# Antibody Fv substitutions against a Crp-like helix-turn-helix protein

The target was a Crp-like helix-turn-helix protein from Rhizobiaceae, possibly a single domain of it. The site comprised its N-terminus and first helix, a later helical stretch and nearby loop residues, including the C-terminal tail.

Target sequence: MTRFAMTETALIERLRSLKSKPEMTINLVDIFGPLAALNFSQDEAGAVLRALEQDGIISFTTGNRIRINKPLPA

Starting antibody Fv: VH: EVQLVQSGAEVKKPGESLKISCKGSGYTSTIPAFGWVRQMPGKGLEWMGMIDFGFDDIRYSPSFQGQVTISADKSITTAYLQWSSLKASDTAMYYCARLSQRISTRALGPWGQGTLVTVSS VL: DIVMTQTPLSSPVTLGQPASISCRSSQSLLSSDGNTYLSWLQQRPGQPPRLLIYKVSNRFSGVPDRFSGSGAGTDFTLKISRVEAEDVGVYYCMQLVQLPFTFGGGTKVEIK

Predicted structure:
């Protein structure tokens, strides 16, 4: 499993654990902190978040937050 | 639009070194990844390995581990495939392709035009 | 390694008629994330491979709708509804579930 895939899995699982659904905003601290505890760096998590943004699943918003725009990938 | 341009054809002798390149352009992602694929004359496609620039993640097919070196220069969005000592059996077409690892679009493409490597005495 | 087996090896087809290419994997291509990472590639004579279909059934940008993919688990099919002269070439399936990624042996489509 590539490092990207491991990071993506961990990040999506974190978003699911937060009960994320469309129109919710989530503070990046609540993503980066728990992923860092699992040894995924902020750069790694950021790279996956940008991939999700490119797919239209999230967008970055003010206040160090993201907004969920579409249901999370299965 | 993502485009991959490979270095030109090479004619080499056994024992010589070689480094071929694949330059990507037109992407907006901060996580470029490239795969290398070999096609021997008249044969099918073989996965050689990949490099993910954003994660510094390099993976080789077991058949090619220790036979080639995959590397990159992130500043010019270029991946490299390198032999320290070519063999006649390395004669083949070598393709690079963009590797998307995203769940939504996981795929290998677009492809570069290929680099023909001919190794003969 | 996941072995990908294609049939037939060669498919001579009359222009305007359908073609069907089979791909079977030695183990399921259903990933733990619930997605199936099976792609189809086309290689026209003298050209690099071209991505046609990804994730079983999604056409890549610019691919005509006469190409369709289907299947699940270990069995997959590429169909060309009406073969055109430009469809001559070799078609490969590819799995992107686990490293090393692997290709089928190829199916040559030719006009008879």
């Amino acid at each position: 499993m590539t490092r990207f895939a491991m990071t993506e899995t961990a990040l999506i699982e974190r978003l699911r654990s937060l009960k994320s659904k469309p129109e919710m905003t989530i503070n990046l601290v609540d993503i980066f902190g728990p992923l860092a505890a699992l040894n995924f760096s902020q750069d790694e998590a950021g790279a996956v978040l940008r991939a999700l943004e490119q797919d239209g699943i999230i967008s970055f918003t003010t206040g160090n937050r993201i907004r969920i725009n579409k249901p999370l990938p299965a | 639009e993502v485009q991959l341009v490979q270095s030109g054809a090479e004619v080499k002798k056994p024992g010589e070194s070689l480094k071929i390149s694949c330059k990507g352009s037109g992407y907006t992602s901060t996580i470029p990844a490239f795969g290398w694929v070999r096609q021997m004359p008249g044969k099918g496609l073989e996965w050689m390995g990949m490099i993910d620039f954003g994660f510094d993640d390099i993976r080789y097919s077991p058949s090619f581990q220790g036979q080639v070196t995959i590397s990159a220069d992130k500043s010019i969005t270029t991946a490299y495939l390198q032999w320290s000592s070519l063999k006649a059996s390395d004669t083949a077409m070598y393709y690079c392709a963009r590797l998307s690892q995203r769940i939504s679009t996981r795929a290998l493409g677009p492809w570069g035009q290929g680099t023909l490597v001919t190794v003969s005495s | 390694d996941i072995v990908m087996t294609q049939t037939p090896l060669s498919s001579p087809v009359t222009l305007g008629q359908p073609a069907s290419i089979s791909c079977r994997s030695s183990q399921s291509l259903l990933s733990s994330d619930g997605n199936t990472y099976l792609s189809w590639l086309q290689q026209r004579p003298g050209q690099p491979p071209r991505l046609l279909i990804y994730k079983v059934s999604n056409r890549f940008s610019g691919v005509p709708d006469r190409f369709s993919g289907s299947g699940a688990g270990t069995d997959f099919t590429l169909k060309i509804s009406r073969v055109e002269a430009e469809d001559v070439g070799v078609y490969y399936c590819m799995q992107l579930v686990q490293l090393p990624f692997t290709f089928g042996g190829g199916t040559k489509v030719e006009i008879k």

Nothing was measured in a lab: every structure was a prediction, and every effect was judged from the computed interface. Residues were numbered sequentially along each chain, without an antibody numbering scheme. Binder residues are marked heavy or light.

## Round 1: heavy R59M

Methionine replaced heavy R59 in CDR-H2. The starting design had no reliable placement on the target, so the arginine had no assignable partners. Predicted affinity fell, and the start remained the baseline. The variant could not be placed with confidence either, leaving no contacts to explain the cost of removing the charged side chain.

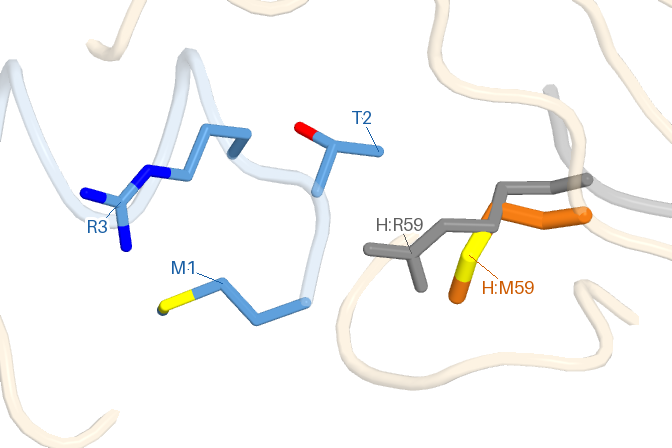
Heavy R59M near target M1, T2 and R3, with the old side chain in gray, the new one in orange and target residues in blue. Only one of the repeated predictions is pictured each time, with dashes for its possible hydrogen bonds; the description keeps to bonds found in a majority of the models.

## Round 2: heavy D57L

Heavy D57, a CDR-H2 aspartate with likewise undefined contacts, became leucine. The substitution was expected to reduce affinity and was dropped. Trading a carboxylate for a branched hydrocarbon left the docking uncertain, so no structural reason could be given.

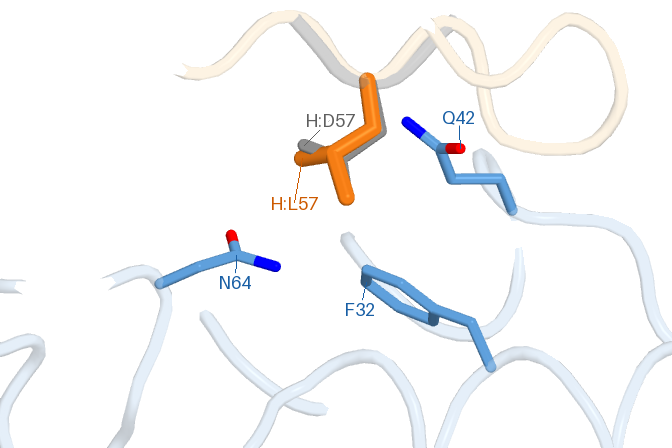
Heavy D57L with target F32, Q42 and N64, the old binder superimposed on the new pose.

## Round 3: heavy F55N

Asparagine took the place of heavy F55, a CDR-H2 residue whose partners were also unresolved. Predicted affinity fell, and the baseline stood. With the variant's binding mode still unclear, the result only suggested that a large aromatic ring suited this position better than a small polar amide.

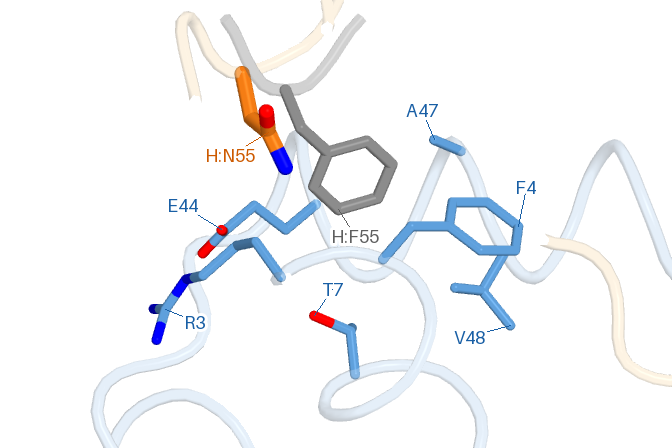
Heavy F55N among target R3, F4, T7, E44, A47 and V48.

## Round 4: heavy D57E

Heavy D57, still without dependable contacts, was lengthened to glutamate. Predicted affinity rose, and the variant became the baseline. The complex now had a defined arrangement, in which heavy E57 lay against target T2 and hydrogen-bonded to the backbone of target R3. The extra methylene probably let the carboxylate reach a backbone group that was too distant for aspartate.

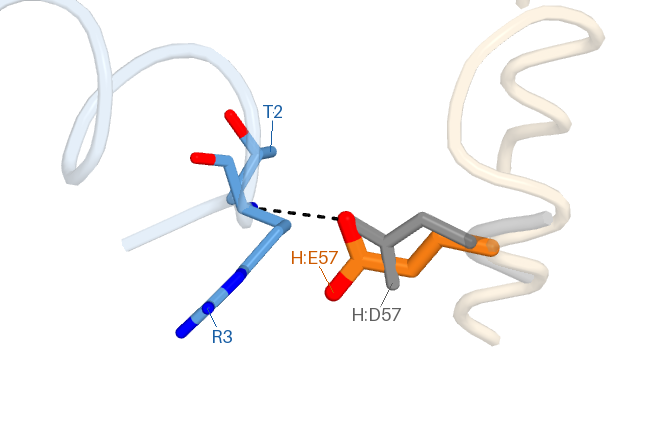
Heavy D57E beside target T2 and R3.

## Round 5: heavy I103V

In CDR-H3, heavy I103 was shortened to valine. The isoleucine had rested on target E8 and P73, with a backbone hydrogen bond to E8. This change was expected to reduce affinity, so isoleucine stayed. Valine kept both interactions with target E8 but lost P73, suggesting that the smaller side chain filled the space between the first helix and the tail less well.

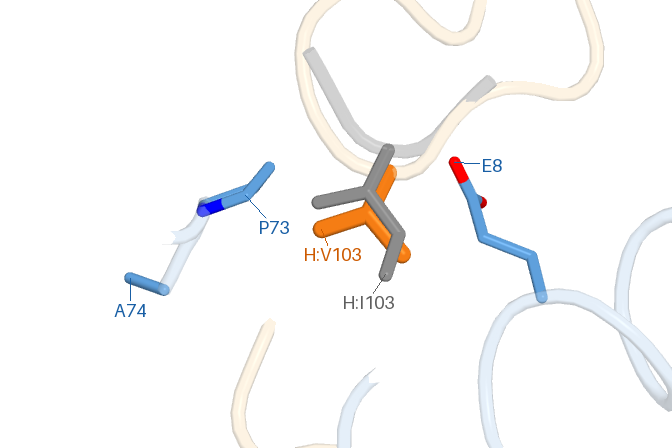
Heavy I103V with target E8, P73 and A74.

## Round 6: heavy E57M

Heavy E57, which touched target T2 and hydrogen-bonded to the target R3 backbone, was changed to methionine. Predicted affinity fell sharply, and glutamate was retained. The binder no longer had a credible placement. Methionine offered similar reach without a carboxylate; together with the aspartate and leucine results, this implied that the position needed both length and a strong hydrogen-bond acceptor.

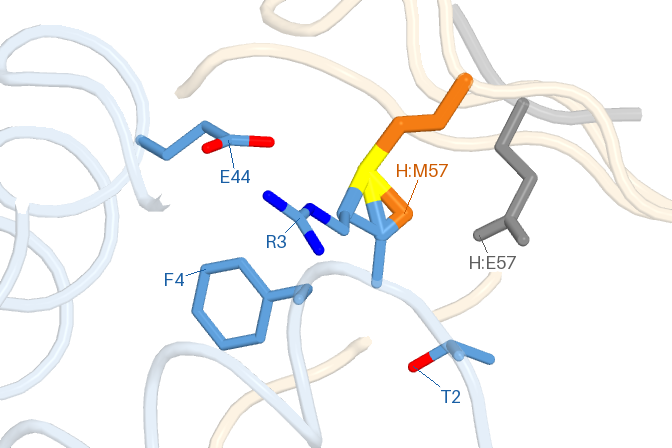
Heavy E57M near target T2, R3, F4 and E44.

## Round 7: heavy T30N

Asparagine was substituted for heavy T30 in CDR-H1, which had packed against target A51 and Q54 and hydrogen-bonded to the latter. Predicted affinity was essentially unchanged, and the baseline kept threonine. Heavy N30 preserved the hydrogen bond but not the packing, while heavy R102 gained its own hydrogen bond to target Q54. The gain and the loss may have offset each other.

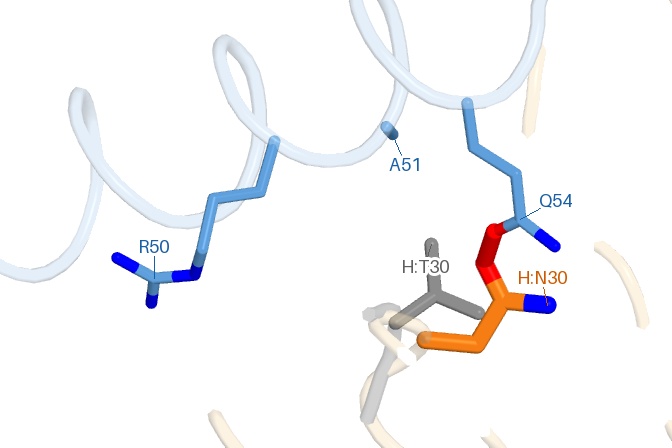
Heavy T30N alongside target R50, A51 and Q54.

## Round 8: heavy F55Y

Heavy F55 was changed to tyrosine, adding a hydroxyl to a ring nestled among target R3, F4, T7, E44 and A47. The addition was expected to reduce affinity and was not kept.

Tyrosine hydrogen-bonded to the target E44 backbone and retained the packing except at A47. Elsewhere, heavy E57 gained packing with target R3, heavy R102 exchanged packing with target D55 for a salt bridge to target E8, and heavy I103 lost target P73. Accommodating the hydroxyl may have shifted the fit at a cost that the new polar contacts did not repay.

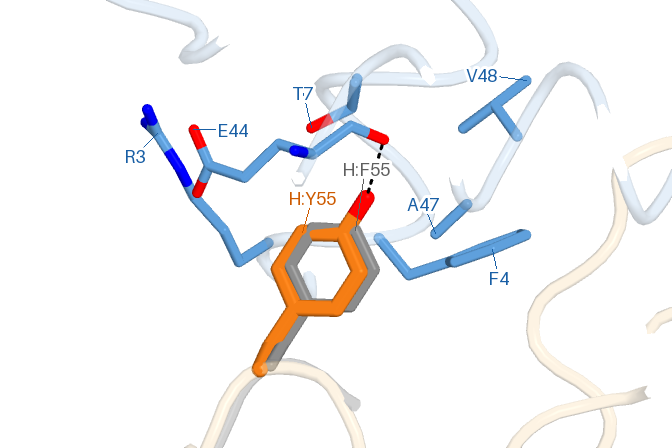
Heavy F55Y among target R3, F4, T7, E44, A47 and V48.

## Round 9: heavy S29T

Heavy S29 in CDR-H1, which only grazed target R50 and Q54, became threonine. Predicted affinity held about level, so the baseline did not change. Threonine made only faint contact with target Q54, and its extra methyl group apparently mattered little at this edge of the interface.

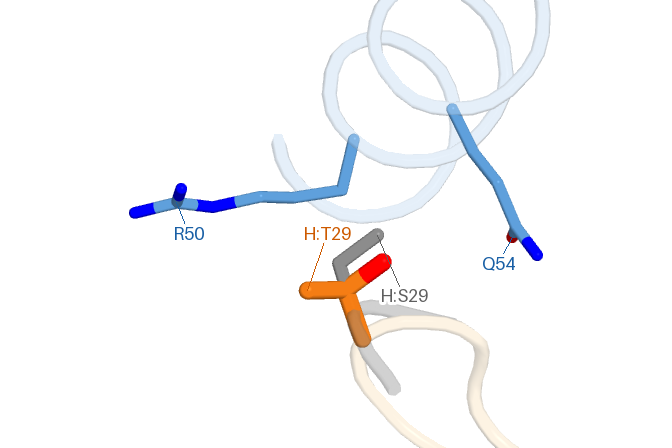
Heavy S29T beside target R50 and Q54.

## Round 10: heavy Q101N

Heavy Q101 in CDR-H3 was shortened to asparagine. The glutamine had hydrogen-bonded to target T2 and lain against both T2 and F4. Predicted affinity fell, and the variant was set aside. Asparagine kept the packing but lost the hydrogen bond, probably because its amide could not reach. New contacts from heavy I31, E57 and R102 to target A47, R3 and Q54, respectively, did not make up the difference.

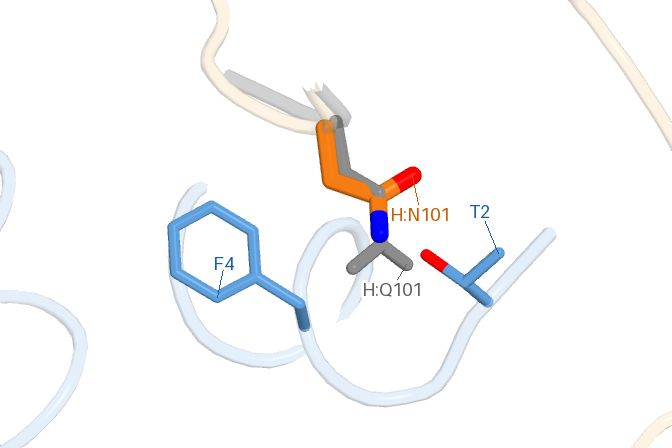
Heavy Q101N with target T2 and F4.

## Round 11: heavy I31D

Aspartate replaced heavy I31, a CDR-H1 residue in marginal contact with target R50. The substitution was expected to enhance affinity and joined heavy D57E in the baseline.

Heavy D31 itself had no consistent partner on the target. However, heavy T28 now packed against target Q54, and heavy R102 formed a salt bridge with target E8, while target D55 lost its packing with heavy R102 and its hydrogen bond with heavy S104. The benefit may have been indirect, through a resettling of the loops, but the contacts did not establish a cause.

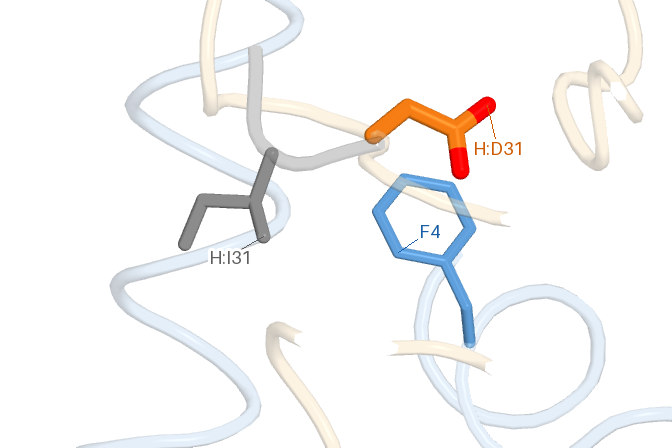
Heavy I31D with target F4, the old binder superimposed on the new pose.

## Round 12: light D33H

Light D33 in CDR-L1, which just brushed target T9, was exchanged for histidine. Predicted affinity fell, leaving the baseline as it was. Histidine made only glancing contact with target T9 and A74. Such slight contacts explained little, though the lost negative charge may have mattered.

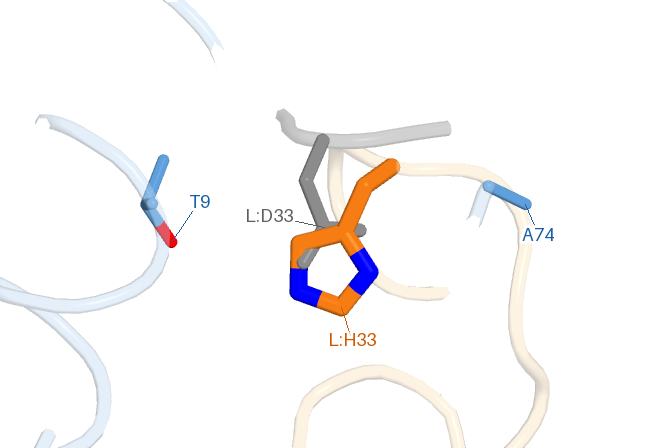
Light D33H near target T9 and A74.

## Round 13: heavy I103N

Heavy I103 was changed to asparagine. In this baseline, the isoleucine packed against target E8 and made a backbone hydrogen bond to it. The substitution was expected to reduce affinity greatly and was discarded. The variant had no trustworthy docking arrangement. Taken with valine, this pointed to a need for hydrophobic bulk: trimming the side chain was costly, and making it polar appeared much more so.

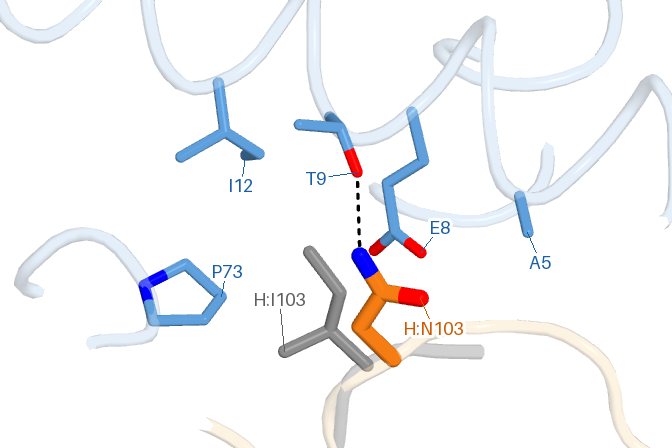
Heavy I103N among target A5, E8, T9, I12 and P73.

## Round 14: light D33S

Serine was tried in place of light D33, again starting from slight contact with target T9. Predicted affinity fell, and aspartate remained. Serine merely skimmed target A74. Since both a larger and a smaller replacement fared worse, the carboxylate seemed more relevant than size, perhaps through longer-range electrostatics or the shape of the loop.

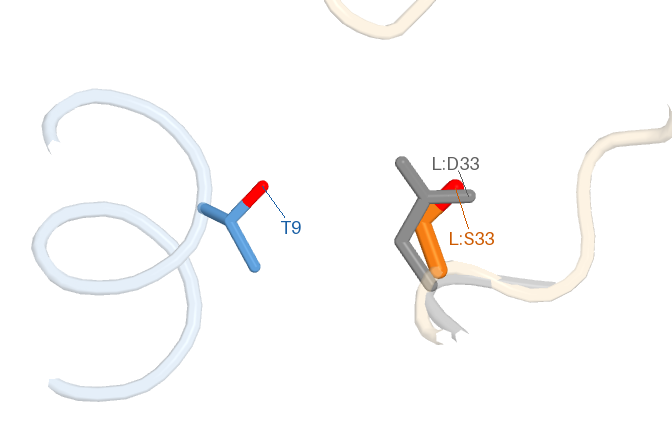
Light D33S beside target T9.

## Round 15: heavy S104N

Heavy S104, a CDR-H3 residue only just in touch with target D55, became asparagine. This was expected to reduce affinity and was not carried forward. The asparagine instead grazed target P73 and A74. A small residue may have suited this part of the loop better, although the weak contacts gave no clear explanation.

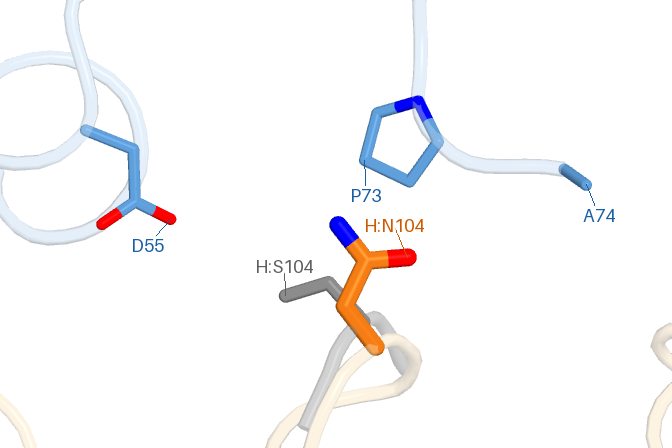
Heavy S104N with target D55, P73 and A74.

## Round 16: heavy R106F

Phenylalanine replaced heavy R106 in CDR-H3, which had made tenuous contact with target M1 and A5. Predicted affinity fell steeply, so arginine was kept.

The ring packed against target M1, T2 and A5. Heavy R102, heavy I103 and light Y37 also gained packing with target E8, A5 and M1, respectively, while heavy T30 lost target A51. The mostly added contacts did not account for the fall. Arginine's charge or flexibility may have supported the loop in a way that a rigid, neutral ring could not.

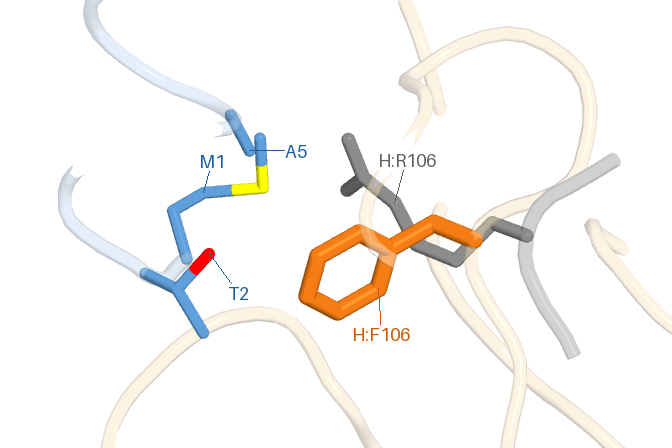
Heavy R106F near target M1, T2 and A5.

## Round 17: light F101L

Light F101 in CDR-L3, which had no persistent contact with the target, was changed to leucine. Predicted affinity rose, and the substitution entered the baseline. Leucine itself only brushed target M1, but heavy R106 and light L99 both gained packing against that methionine. Removing the bulky ring plausibly let the target's N-terminus settle between the two chains.

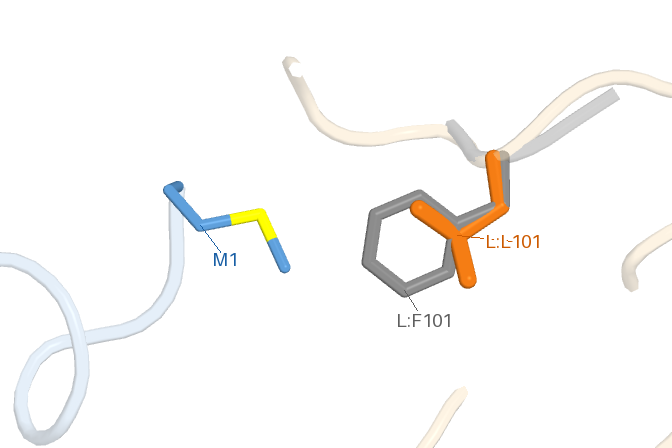
Light F101L beside target M1.

## Heavy I31D + heavy D57E + light F101L

The best design overall carried heavy I31D + heavy D57E + light F101L. Its predicted affinity was far above that of the start, and its interface was modelled with confidence.

Final sequence: VH: EVQLVQSGAEVKKPGESLKISCKGSGYTSTDPAFGWVRQMPGKGLEWMGMIDFGFDEIRYSPSFQGQVTISADKSITTAYLQWSSLKASDTAMYYCARLSQRISTRALGPWGQGTLVTVSS VL: DIVMTQTPLSSPVTLGQPASISCRSSQSLLSSDGNTYLSWLQQRPGQPPRLLIYKVSNRFSGVPDRFSGSGAGTDFTLKISRVEAEDVGVYYCMQLVQLPLTFGGGTKVEIK

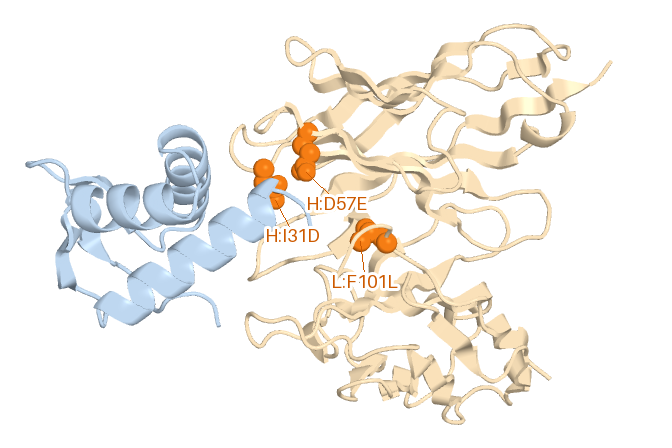
The whole final complex, with the target in pale blue, the binder in pale orange and the side chains that differ from the start as orange spheres.

## What the predictions favored

In CDR-H2, the predictions favored phenylalanine at heavy 55, packed against both target helices, and glutamate at heavy 57, long enough to hydrogen-bond to the target R3 backbone. Heavy R59 bonded to the target M1 backbone, and heavy M50 lay against target T2.

In CDR-H3, they favored glutamine at heavy 101 to reach target T2, hydrophobic isoleucine at heavy 103 against target E8, and arginine at heavy 106 beside target M1. Heavy R102, never varied, formed salt bridges with target E8 and D55 and packed against target F4 and A51.

Around this core, heavy T28 and T30 hydrogen-bonded to target Q54, light N35 bonded to the target A74 backbone, and light L99 rested on target M1. Aspartate at heavy 31 and light 33, serine at heavy 104 and leucine at light 101 were preferred despite little direct contact. Heavy 29 and 30 tolerated the small polar replacements tried.

The predictions argued most strongly against losing the carboxylate at heavy 57, putting a polar residue at heavy 103 or placing phenylalanine at heavy 106. They also disfavored shortening heavy 101 or 103 and adding polarity at heavy 55, even when new contacts appeared.